Mutating a minibinder against bacterial acylphosphatase

The binder covered a strand near the C-terminus of a bacterial acylphosphatase, the loop that follows it, and nearby parts of the first strand and a helix. Two consecutive leucines gave this surface a hydrophobic centre, with charged side chains around it. Nothing was measured in a lab: the structures were predicted, and each effect was judged from the computed interface.

Target sequence: MIAYILTIYGKVQGVFYRDFVQENAKKLHITGWVKNETDGSVSAFVQGERGNLLALIDILETGPSHADVTRIEKTALLPEESLKEFTIK

Starting binder, 92 residues: LNAITAIKFLKFFSKIIMEYAERAGYRDLSDEEQEKIVEALQGLINAAKKAVKAEEKAGKSKKKIKALKKKIKKGEETLNKKLIFLAKMPRQ

The two are predicted to dock like this:
Amino acid sequence: MIAYILTIYGKVQGVFYRDFVQENAKKLHITGWVKNETDGSVSAFVQGERGNLLALIDILETGPSHADVTRIEKTALLPEESLKEFTIK
Amino acid sequence: LNAITAIKFLKFFSKIIMEYAERAGYRDLSDEEQEKIVEALQGLINAAKKAVKAEEKAGKSKKKIKALKKKIKKGEETLNKKLIFLAKMPRQ
């Protein structure tokens, strides 16, 4: 199990982006959380199998139809093994 | 290796690793380099957890075991807070 913190830039708030992240994370057996930031970005903590995490990132770069993702930054973190769900903060 | 010593190693060596990560510009390291840093930190954490588990099996007091587990958990939280801070630092 590995973990990343993602910072997602673009038109990503007010377009159901967090719901989109949660739905796809659940399908890929990814646990963690997603949160709107005050600067207009979205942050996500994601953990799971590396291949599934990379697949999620590819999906999140596309985003839902009303979103416009310009950049996703990814940084490795320690896993939080106690997290069993994917939640919206 | 006893649990107190393993926790001291966790604290000492994790500081060295985190100083390297900060000086190297953690957010700008390659994926492989970041993952190697996290793997090294996880290794120290796992060694401390293993030592506590061994002392628990050997019948050390429940109060002492709880205190040792709390120290490891706080260390994990501190390390992740710092990694998040380094991931969000302005690029230089």
């Amino acid at each position: 199990m590995i973990a990343y913190i993602l910072t997602i830039y673009g038109k990503v708030q007010g377009v159901f982006y967090r719901d989109f992240v949660q739905e796809n994370a659940k399908k890929l057996h990814i646990t963690g959380w997603v949160k709107n930031e005050t600067d207009g970005s979205v942050s996500a903590f994601v953990q799971g199998e590396r291949g599934n995490l990379l697949a999620l990132i590819d999906i999140l770069e596309t985003g839902p139809s009303h979103a416009d993702v310009t950049r996703i930054e990814k940084t490795a973190l320690l896993p939080e093994e106690s997290l069993k769900e994917f939640t919206i903060k | 290796l006893n649990a107190i010593t393993a926790i001291k190693f966790l604290k000492f060596f994790s500081k060295i690793i985190m100083e390297y990560a900060e000086r190297a510009g953690y957010r700008d390291l390659s994926d492989e380099e970041q993952e190697k840093i996290v793997e090294a930190l996880q290794g120290l954490i796992n060694a401390a957890k293993k030592a506590v588990k061994a002392e628990e099996k050997a019948g050390k007091s429940k109060k002492k075991i709880k205190a040792l587990k709390k120290k490891i958990k706080k260390g994990e939280e501190t390390l992740n807070k710092k990694l998040i801070f380094l991931a969000k630092m302005p690029r230089q």

Residues below belong to the binder unless marked as the target's. At the start, V38, Q42 and I45 on helix 2 and N80, L83 and I84 on helix 3 gathered around target L77 and L78. Y26, Q34 and A87 lay against target T75. Salt bridges linked D31 to target K74, E35 to target R50, K88 to target E37, and R27 and R91 to target E73. Each candidate was made from, and compared with, the best design so far, called the parent.

The first candidate, V38W+I45W on helix 2, was predicted to bind far worse. V38 had rested against target A76, L77 and L78, and I45 against target L78. With the tryptophans, the binder could not be placed reliably on the target. The large rings probably lacked room, although either mutation could have been responsible.

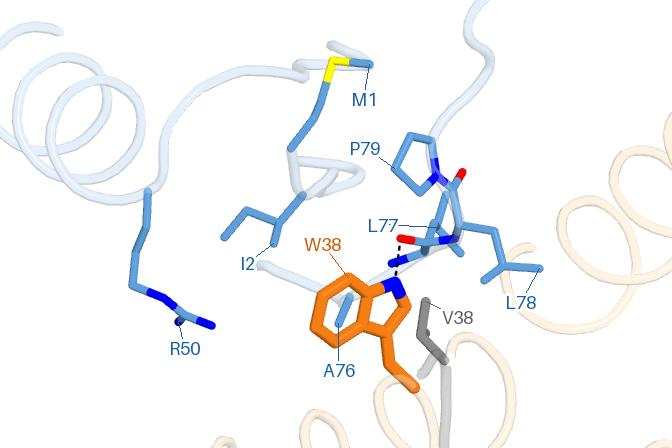
V38W near target A76, L77 and L78, with the old side chain in gray, the new one in orange and target residues in blue. In every panel, a dashed line is a polar contact in that particular model; the text goes by what most predictions agree on, which may be fewer bonds.

D31E, also on helix 2, left computed binding about the same. The longer acid kept the salt bridge to target K74, suggesting that this pairing tolerated extra reach. New contacts from L41 to target L78 and from K49 to target E81 brought no clear benefit, and the starting design remained the parent.

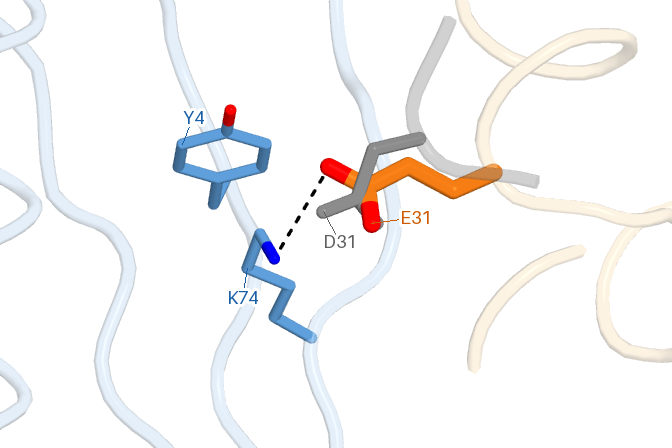
D31E beside target Y4 and K74.

E35Q+L83K was predicted to diminish binding. Q35 still hydrogen-bonded to target Y4 but, being neutral, gave up the salt bridge to target R50. On helix 3, K83 touched only target L77, where leucine had also reached target L78. Losing a charge pair and placing a charge against hydrophobic residues were both plausible costs.

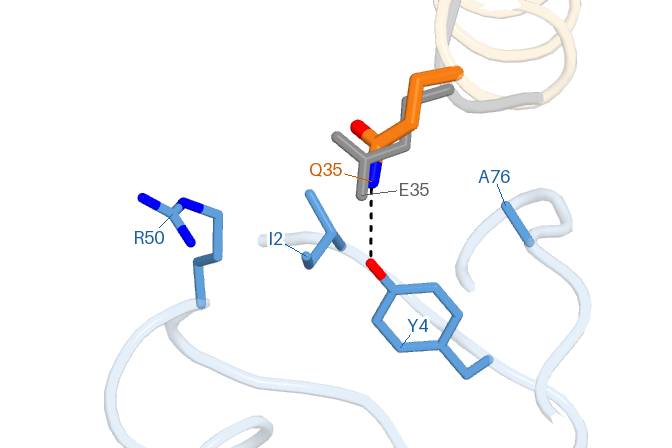
E35Q with target I2, Y4, R50 and A76.

With L79V+L83F on helix 3, predicted binding was essentially unchanged. V79 settled against target L78, which L79 had only grazed, while F83 kept target L77 and lost target L78. Q34 and I45 also lost packing contacts, and N80 its hydrogen bond to the backbone of target L78. The packing seemed rearranged without net gain, and the pair was not kept.

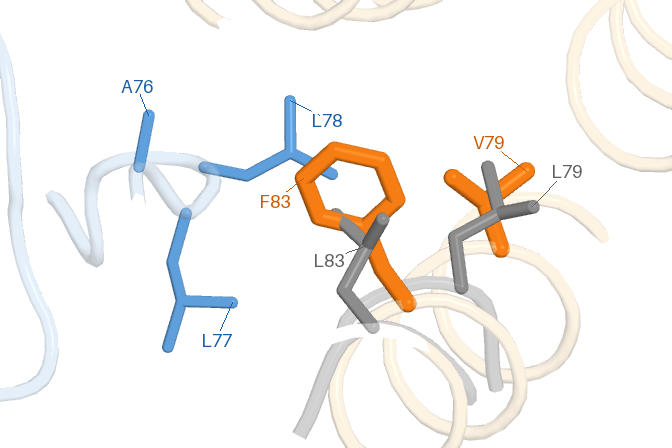
L79V and L83F next to target A76, L77 and L78.

E39A+E76K was predicted to bind better. Position 39 on helix 2 had no lasting target contact before or after. On helix 3, E76 had hardly reached target L78, whereas K76 lay along it, hydrogen-bonded to the backbone of target P79 and formed a salt bridge with target E81. Elsewhere, L41 met target L78 and K88 hydrogen-bonded to target S43, while E35 lost its bond to target Y4. Exchanging an acid for a base beside an acidic loop was the likelier explanation, though it was not tested alone. This candidate became the parent.

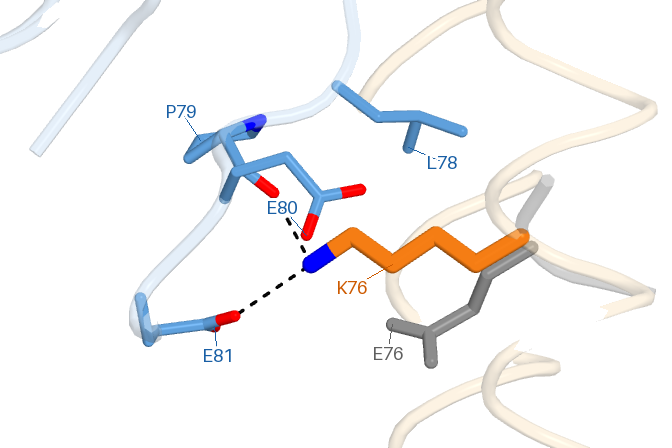
E76K alongside target L78, P79, E80 and E81.

Computed binding went down with D31Y+E77V. Y31 leaned on target Y4 and K74 and hydrogen-bonded to the former, but the salt bridge to target K74 was gone. Position 77 on helix 3 only brushed target E80 in either form. The ring may have been a poor trade for the charge pair, or valine, which is less suited to helices, may have carried its own cost.

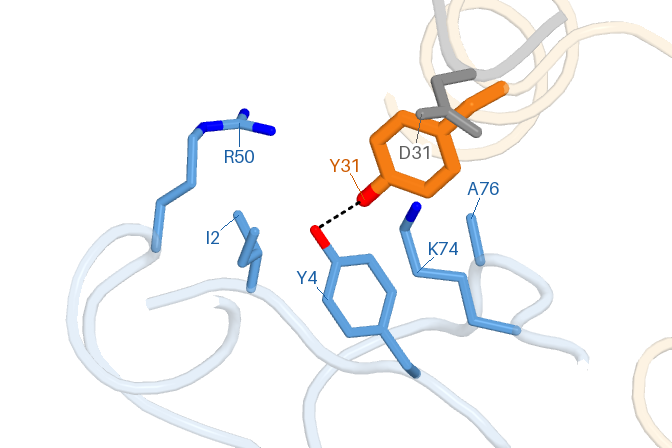
D31Y among target Y4, R50 and K74.

R27F+E35Y was predicted to bind more weakly. In the binder's loop, F27 made no stable contact to replace the arginine's salt bridge with target E73. Y35 packed against target I2 and R50 without the glutamate's charge pairing. D31 switched from target K74 to target R50 and Y4, and R91 lost target E73. The aromatic rings appeared to unsettle a network of charged contacts.

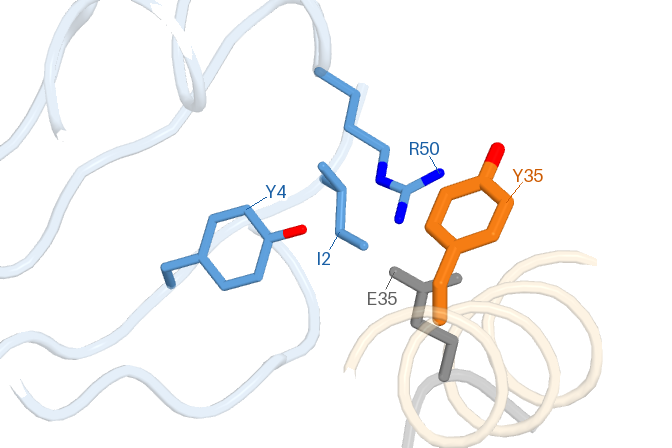
E35Y near target I2, Y4 and R50.

K76L+N80V on helix 3 was predicted to bind worse. L76 scarcely touched target L78 and could make neither the lysine's hydrogen bond nor its salt bridge. V80 sat against target L78 and E80 but lacked the asparagine's bond to the backbone of target L78. Despite its leucines, this target loop seemed to need polar partners for its backbone and acids.

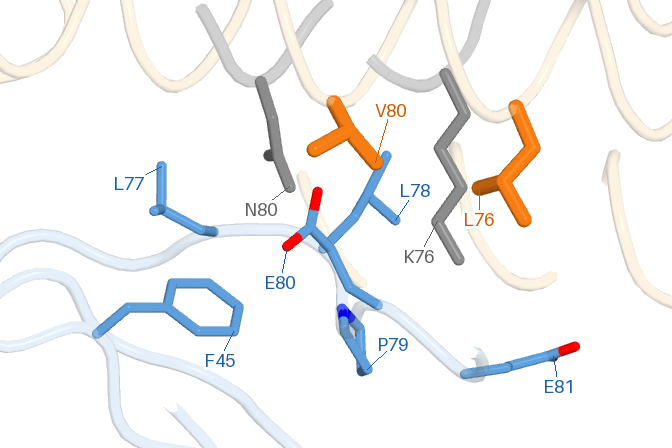
K76L and N80V beside the target loop from L77 to E81.

For L41R+I45M on helix 2, computed binding went down sharply. Both original side chains had contacted target L78. R41 still did, but M45 had no persistent contact, and R27 lost its salt bridge to target E73. A charged group beside the target leucine may have been costly, although the contacts did not fully explain so large a drop.

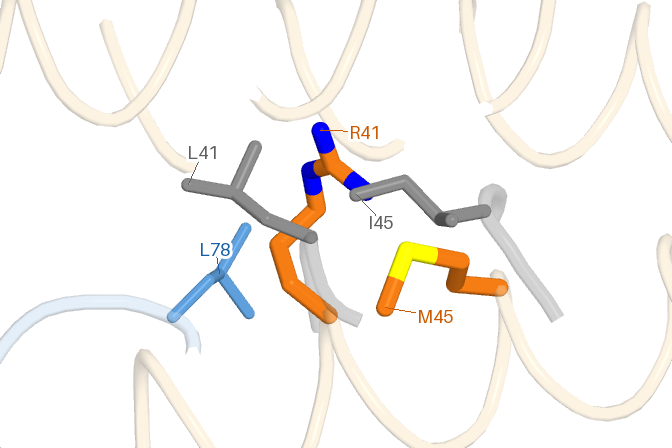
L41R and I45M with target L78.

K49R on helix 2 made little difference to predicted binding. The arginine formed a salt bridge with target E81, which the lysine had only skimmed. That acid was already paired with K76 in the parent, so another partner may have had little to add. The mutation was not carried forward.

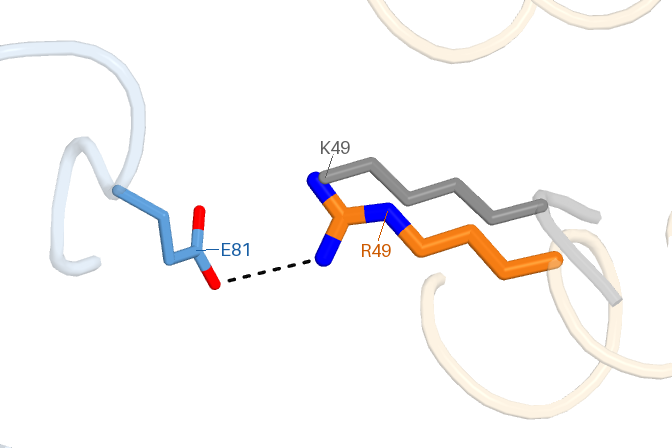
K49R and target E81.

R27K+A87E was predicted to diminish binding. E87 on helix 3 kept the alanine's contact with target T75 but brought a negative charge close to target E73. That acid also lost its salt bridges to R91 and to position 27, where lysine found no regular partner. Repulsion and lost charge pairing could both have contributed.

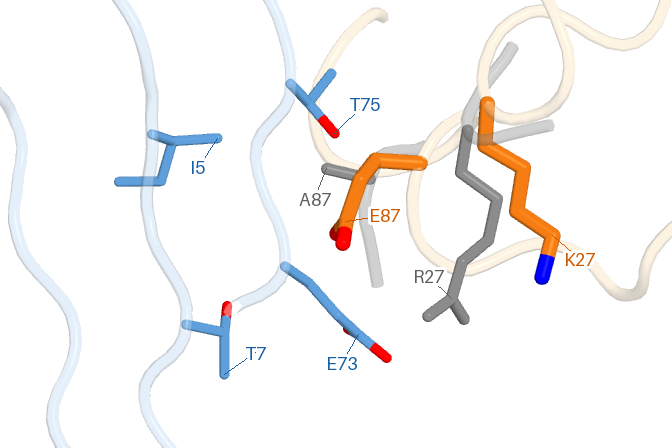
R27K and A87E near target E73 and T75.

The candidate A39E+K76Q was predicted to bind more weakly. The restored E39 stayed clear of the target, as alanine had. Q76 preserved the hydrogen bond to the backbone of target P79 but lost the packing against target L78 and the salt bridge to target E81. The hydrogen bond by itself was apparently no substitute for the lysine.

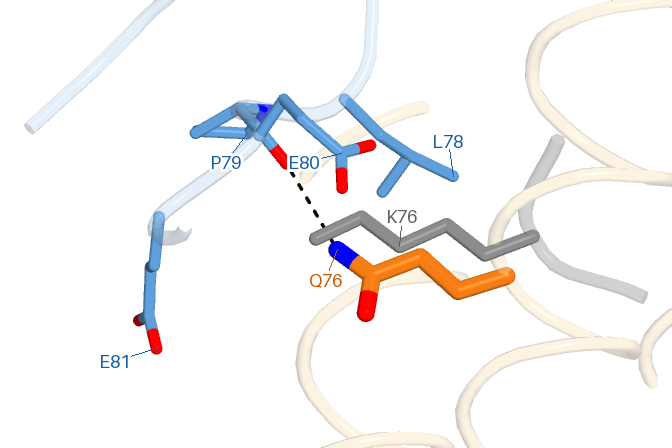
K76Q with target L78, P79, E80 and E81.

With E32D+K76E, computed binding went down. Neither acid at position 32 on helix 2 engaged the target. E76 lost the lysine's polar contacts and made only glancing contact with target L78, while K88 and R91 lost their links to target S43 and E73, respectively. Because A39 was still present, this supported the lysine as the source of the earlier gain, though an effect of E32D could not be excluded.

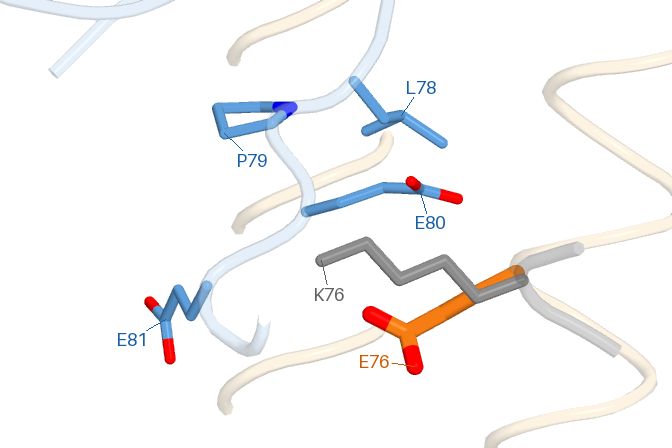
K76E next to the target loop from L78 to E81.

D31Q+L83I was predicted to bind about as well as the parent. Q31 replaced the salt bridge to target K74 with packing and a hydrogen bond to that residue's backbone, suggesting that a charge was not essential here. I83 contacted target L77 as leucine had, and N80 now reached it too. The parent stayed as it was.

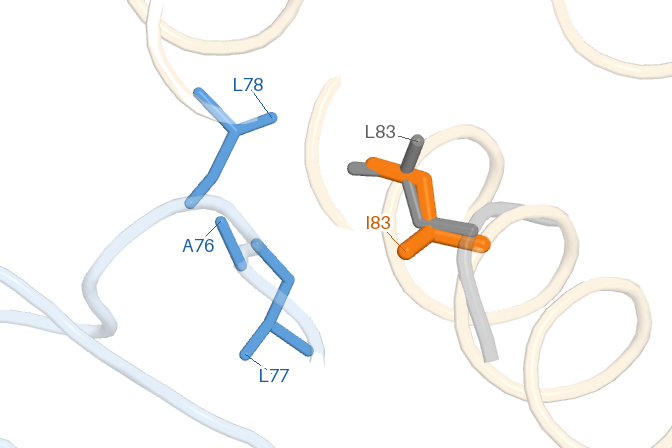
L83I beside target A76, L77 and L78.

Y26W+Q42N was predicted to boost binding. In the binder's loop, Y26 had rested on target T75 and hydrogen-bonded to the backbone of target A76. W26 reversed the pattern, bonding to target T75 and resting on target A76. On helix 2, N42 kept the glutamine's contact with target L78 and added target P79. Q34 and E35 gained hydrogen bonds to target T75 and Y4, respectively, although R27 lost its salt bridge and Q34 and L41 lost packing. A closer fit along either the strand or the loop could have explained the result. Both mutations passed into the new parent.

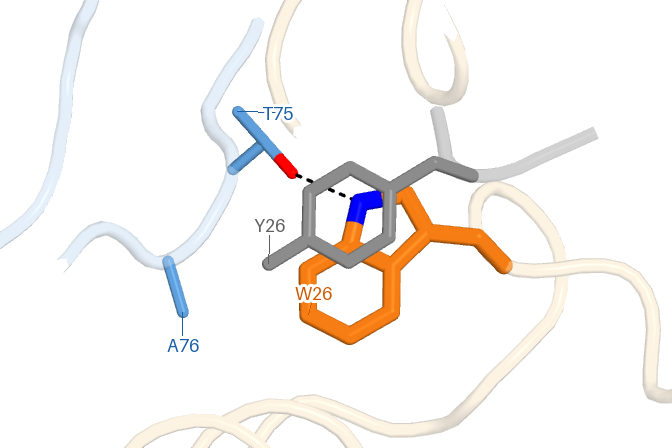
Y26W with target T75 and A76.

D31E+K76Q was predicted to bind worse than this parent. E31 maintained the salt bridge to target K74. Q76 held on to target L78 and the backbone of target P79 but lost the lysine's salt bridge, here made with target E80. W26 and Q34 also lost contacts along the target strand. Since D31E alone had been neutral earlier, the missing positive charge was the more probable cause.

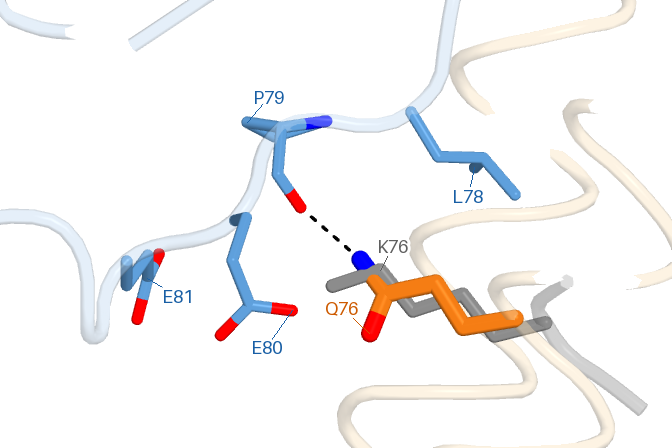
K76Q near target L78, P79, E80 and E81.

Computed binding held roughly level with A87S. Serine sat against target T75 just as alanine had, and its hydroxyl found no hydrogen bond to the target. Either small, neutral side chain seemed acceptable, and the parent kept alanine.

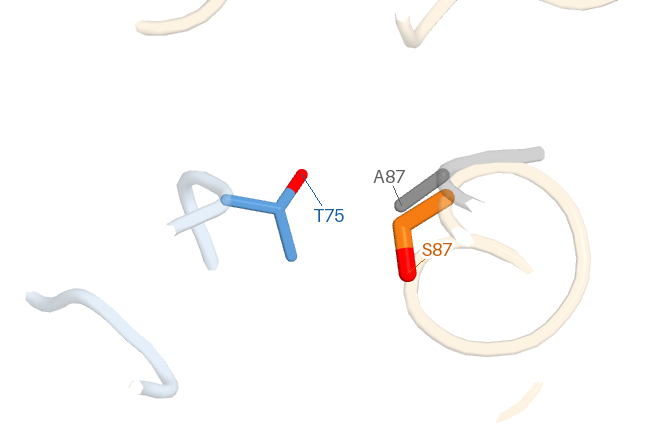
A87S beside target T75.

V38A was predicted to bind more tightly. Valine had pressed against target A76, L77 and L78, whereas alanine only grazed them, and L41 took over from I45 in contacting target L78. The contacts offered no clear reason for the gain. A smaller side chain may have let helix 2 sit more comfortably, which would also fit the earlier result with tryptophan here. The mutation was carried forward.

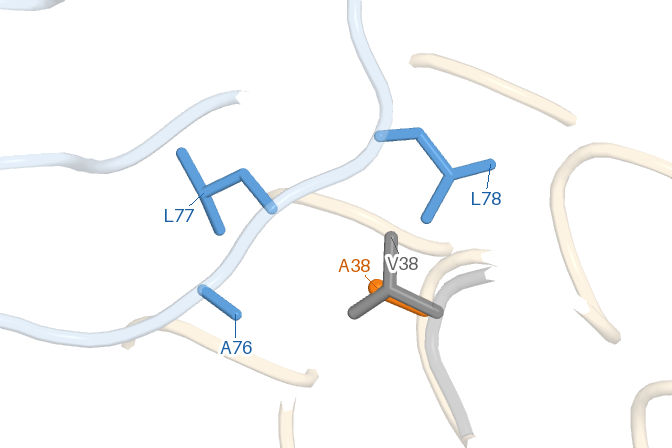
V38A facing target A76, L77 and L78.

K76R+L83A was predicted to diminish binding. R76 packed against target L78 and E80 and kept the salt bridge with the latter, but lost the bridge to target E81 and the hydrogen bond to the backbone of target P79. A83 hardly reached target L77, and N42 lost contact with target L78. Arginine's different geometry, the loss of hydrophobic bulk at position 83, or both may have been responsible.

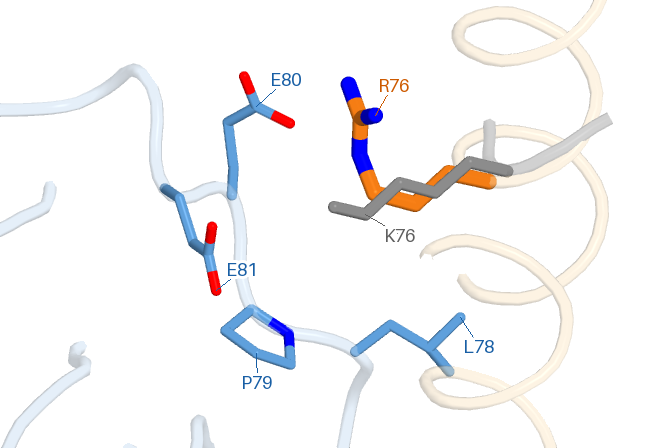
K76R alongside target L78, P79, E80 and E81.

The best design overall carried Y26W+V38A+E39A+Q42N+E76K and was predicted to bind far better than the starting binder, with a confidently modelled interface.

Final binder sequence: LNAITAIKFLKFFSKIIMEYAERAGWRDLSDEEQEKIAAALNGLINAAKKAVKAEEKAGKSKKKIKALKKKIKKGKETLNKKLIFLAKMPRQ

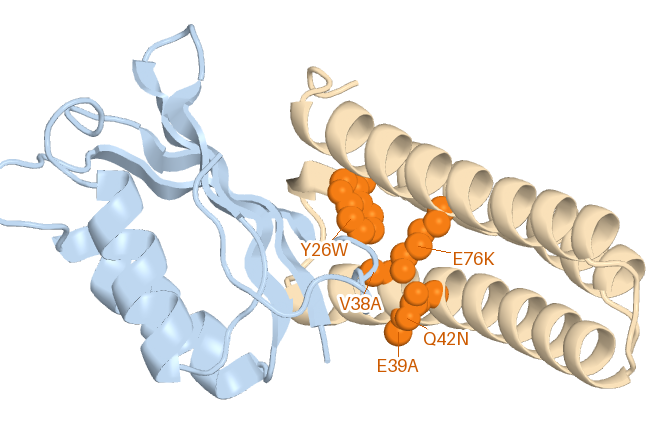
The whole final complex, with the target in pale blue, the binder in pale orange and side chains that differ from the start as orange spheres.

Taken together, the predictions favored a binder that covered target L77 and L78 while satisfying the backbone and charges around them. L41, L83 and I84 supplied hydrophobic cover, helped by N42 and N80, with N80 also bonding to the target backbone. Position 83 appeared to need a sizeable hydrophobic side chain, whether leucine, isoleucine or phenylalanine. Position 38 did best with a small one, and V38A was the only gain traced to a single mutation. At position 76 the predictions favored lysine, which combined packing, a backbone hydrogen bond and salt bridges to target E80 and E81. Every candidate that replaced it fared worse, though each carried a second mutation.

Along the target strands, the favored arrangement had W26 and Q34 hydrogen-bonding around target T75 and A76, a small neutral residue at 87, an acid or glutamine at 31 facing target K74, and glutamate at 35 facing target Y4 and R50. On the evidence of paired mutations, the predictions disfavored tryptophans at 38 and 45, positive charges at 41 or 83 beside the target leucines, an acid near target E73, and aromatic rings in place of the salt-bridging residues at 27, 31 and 35.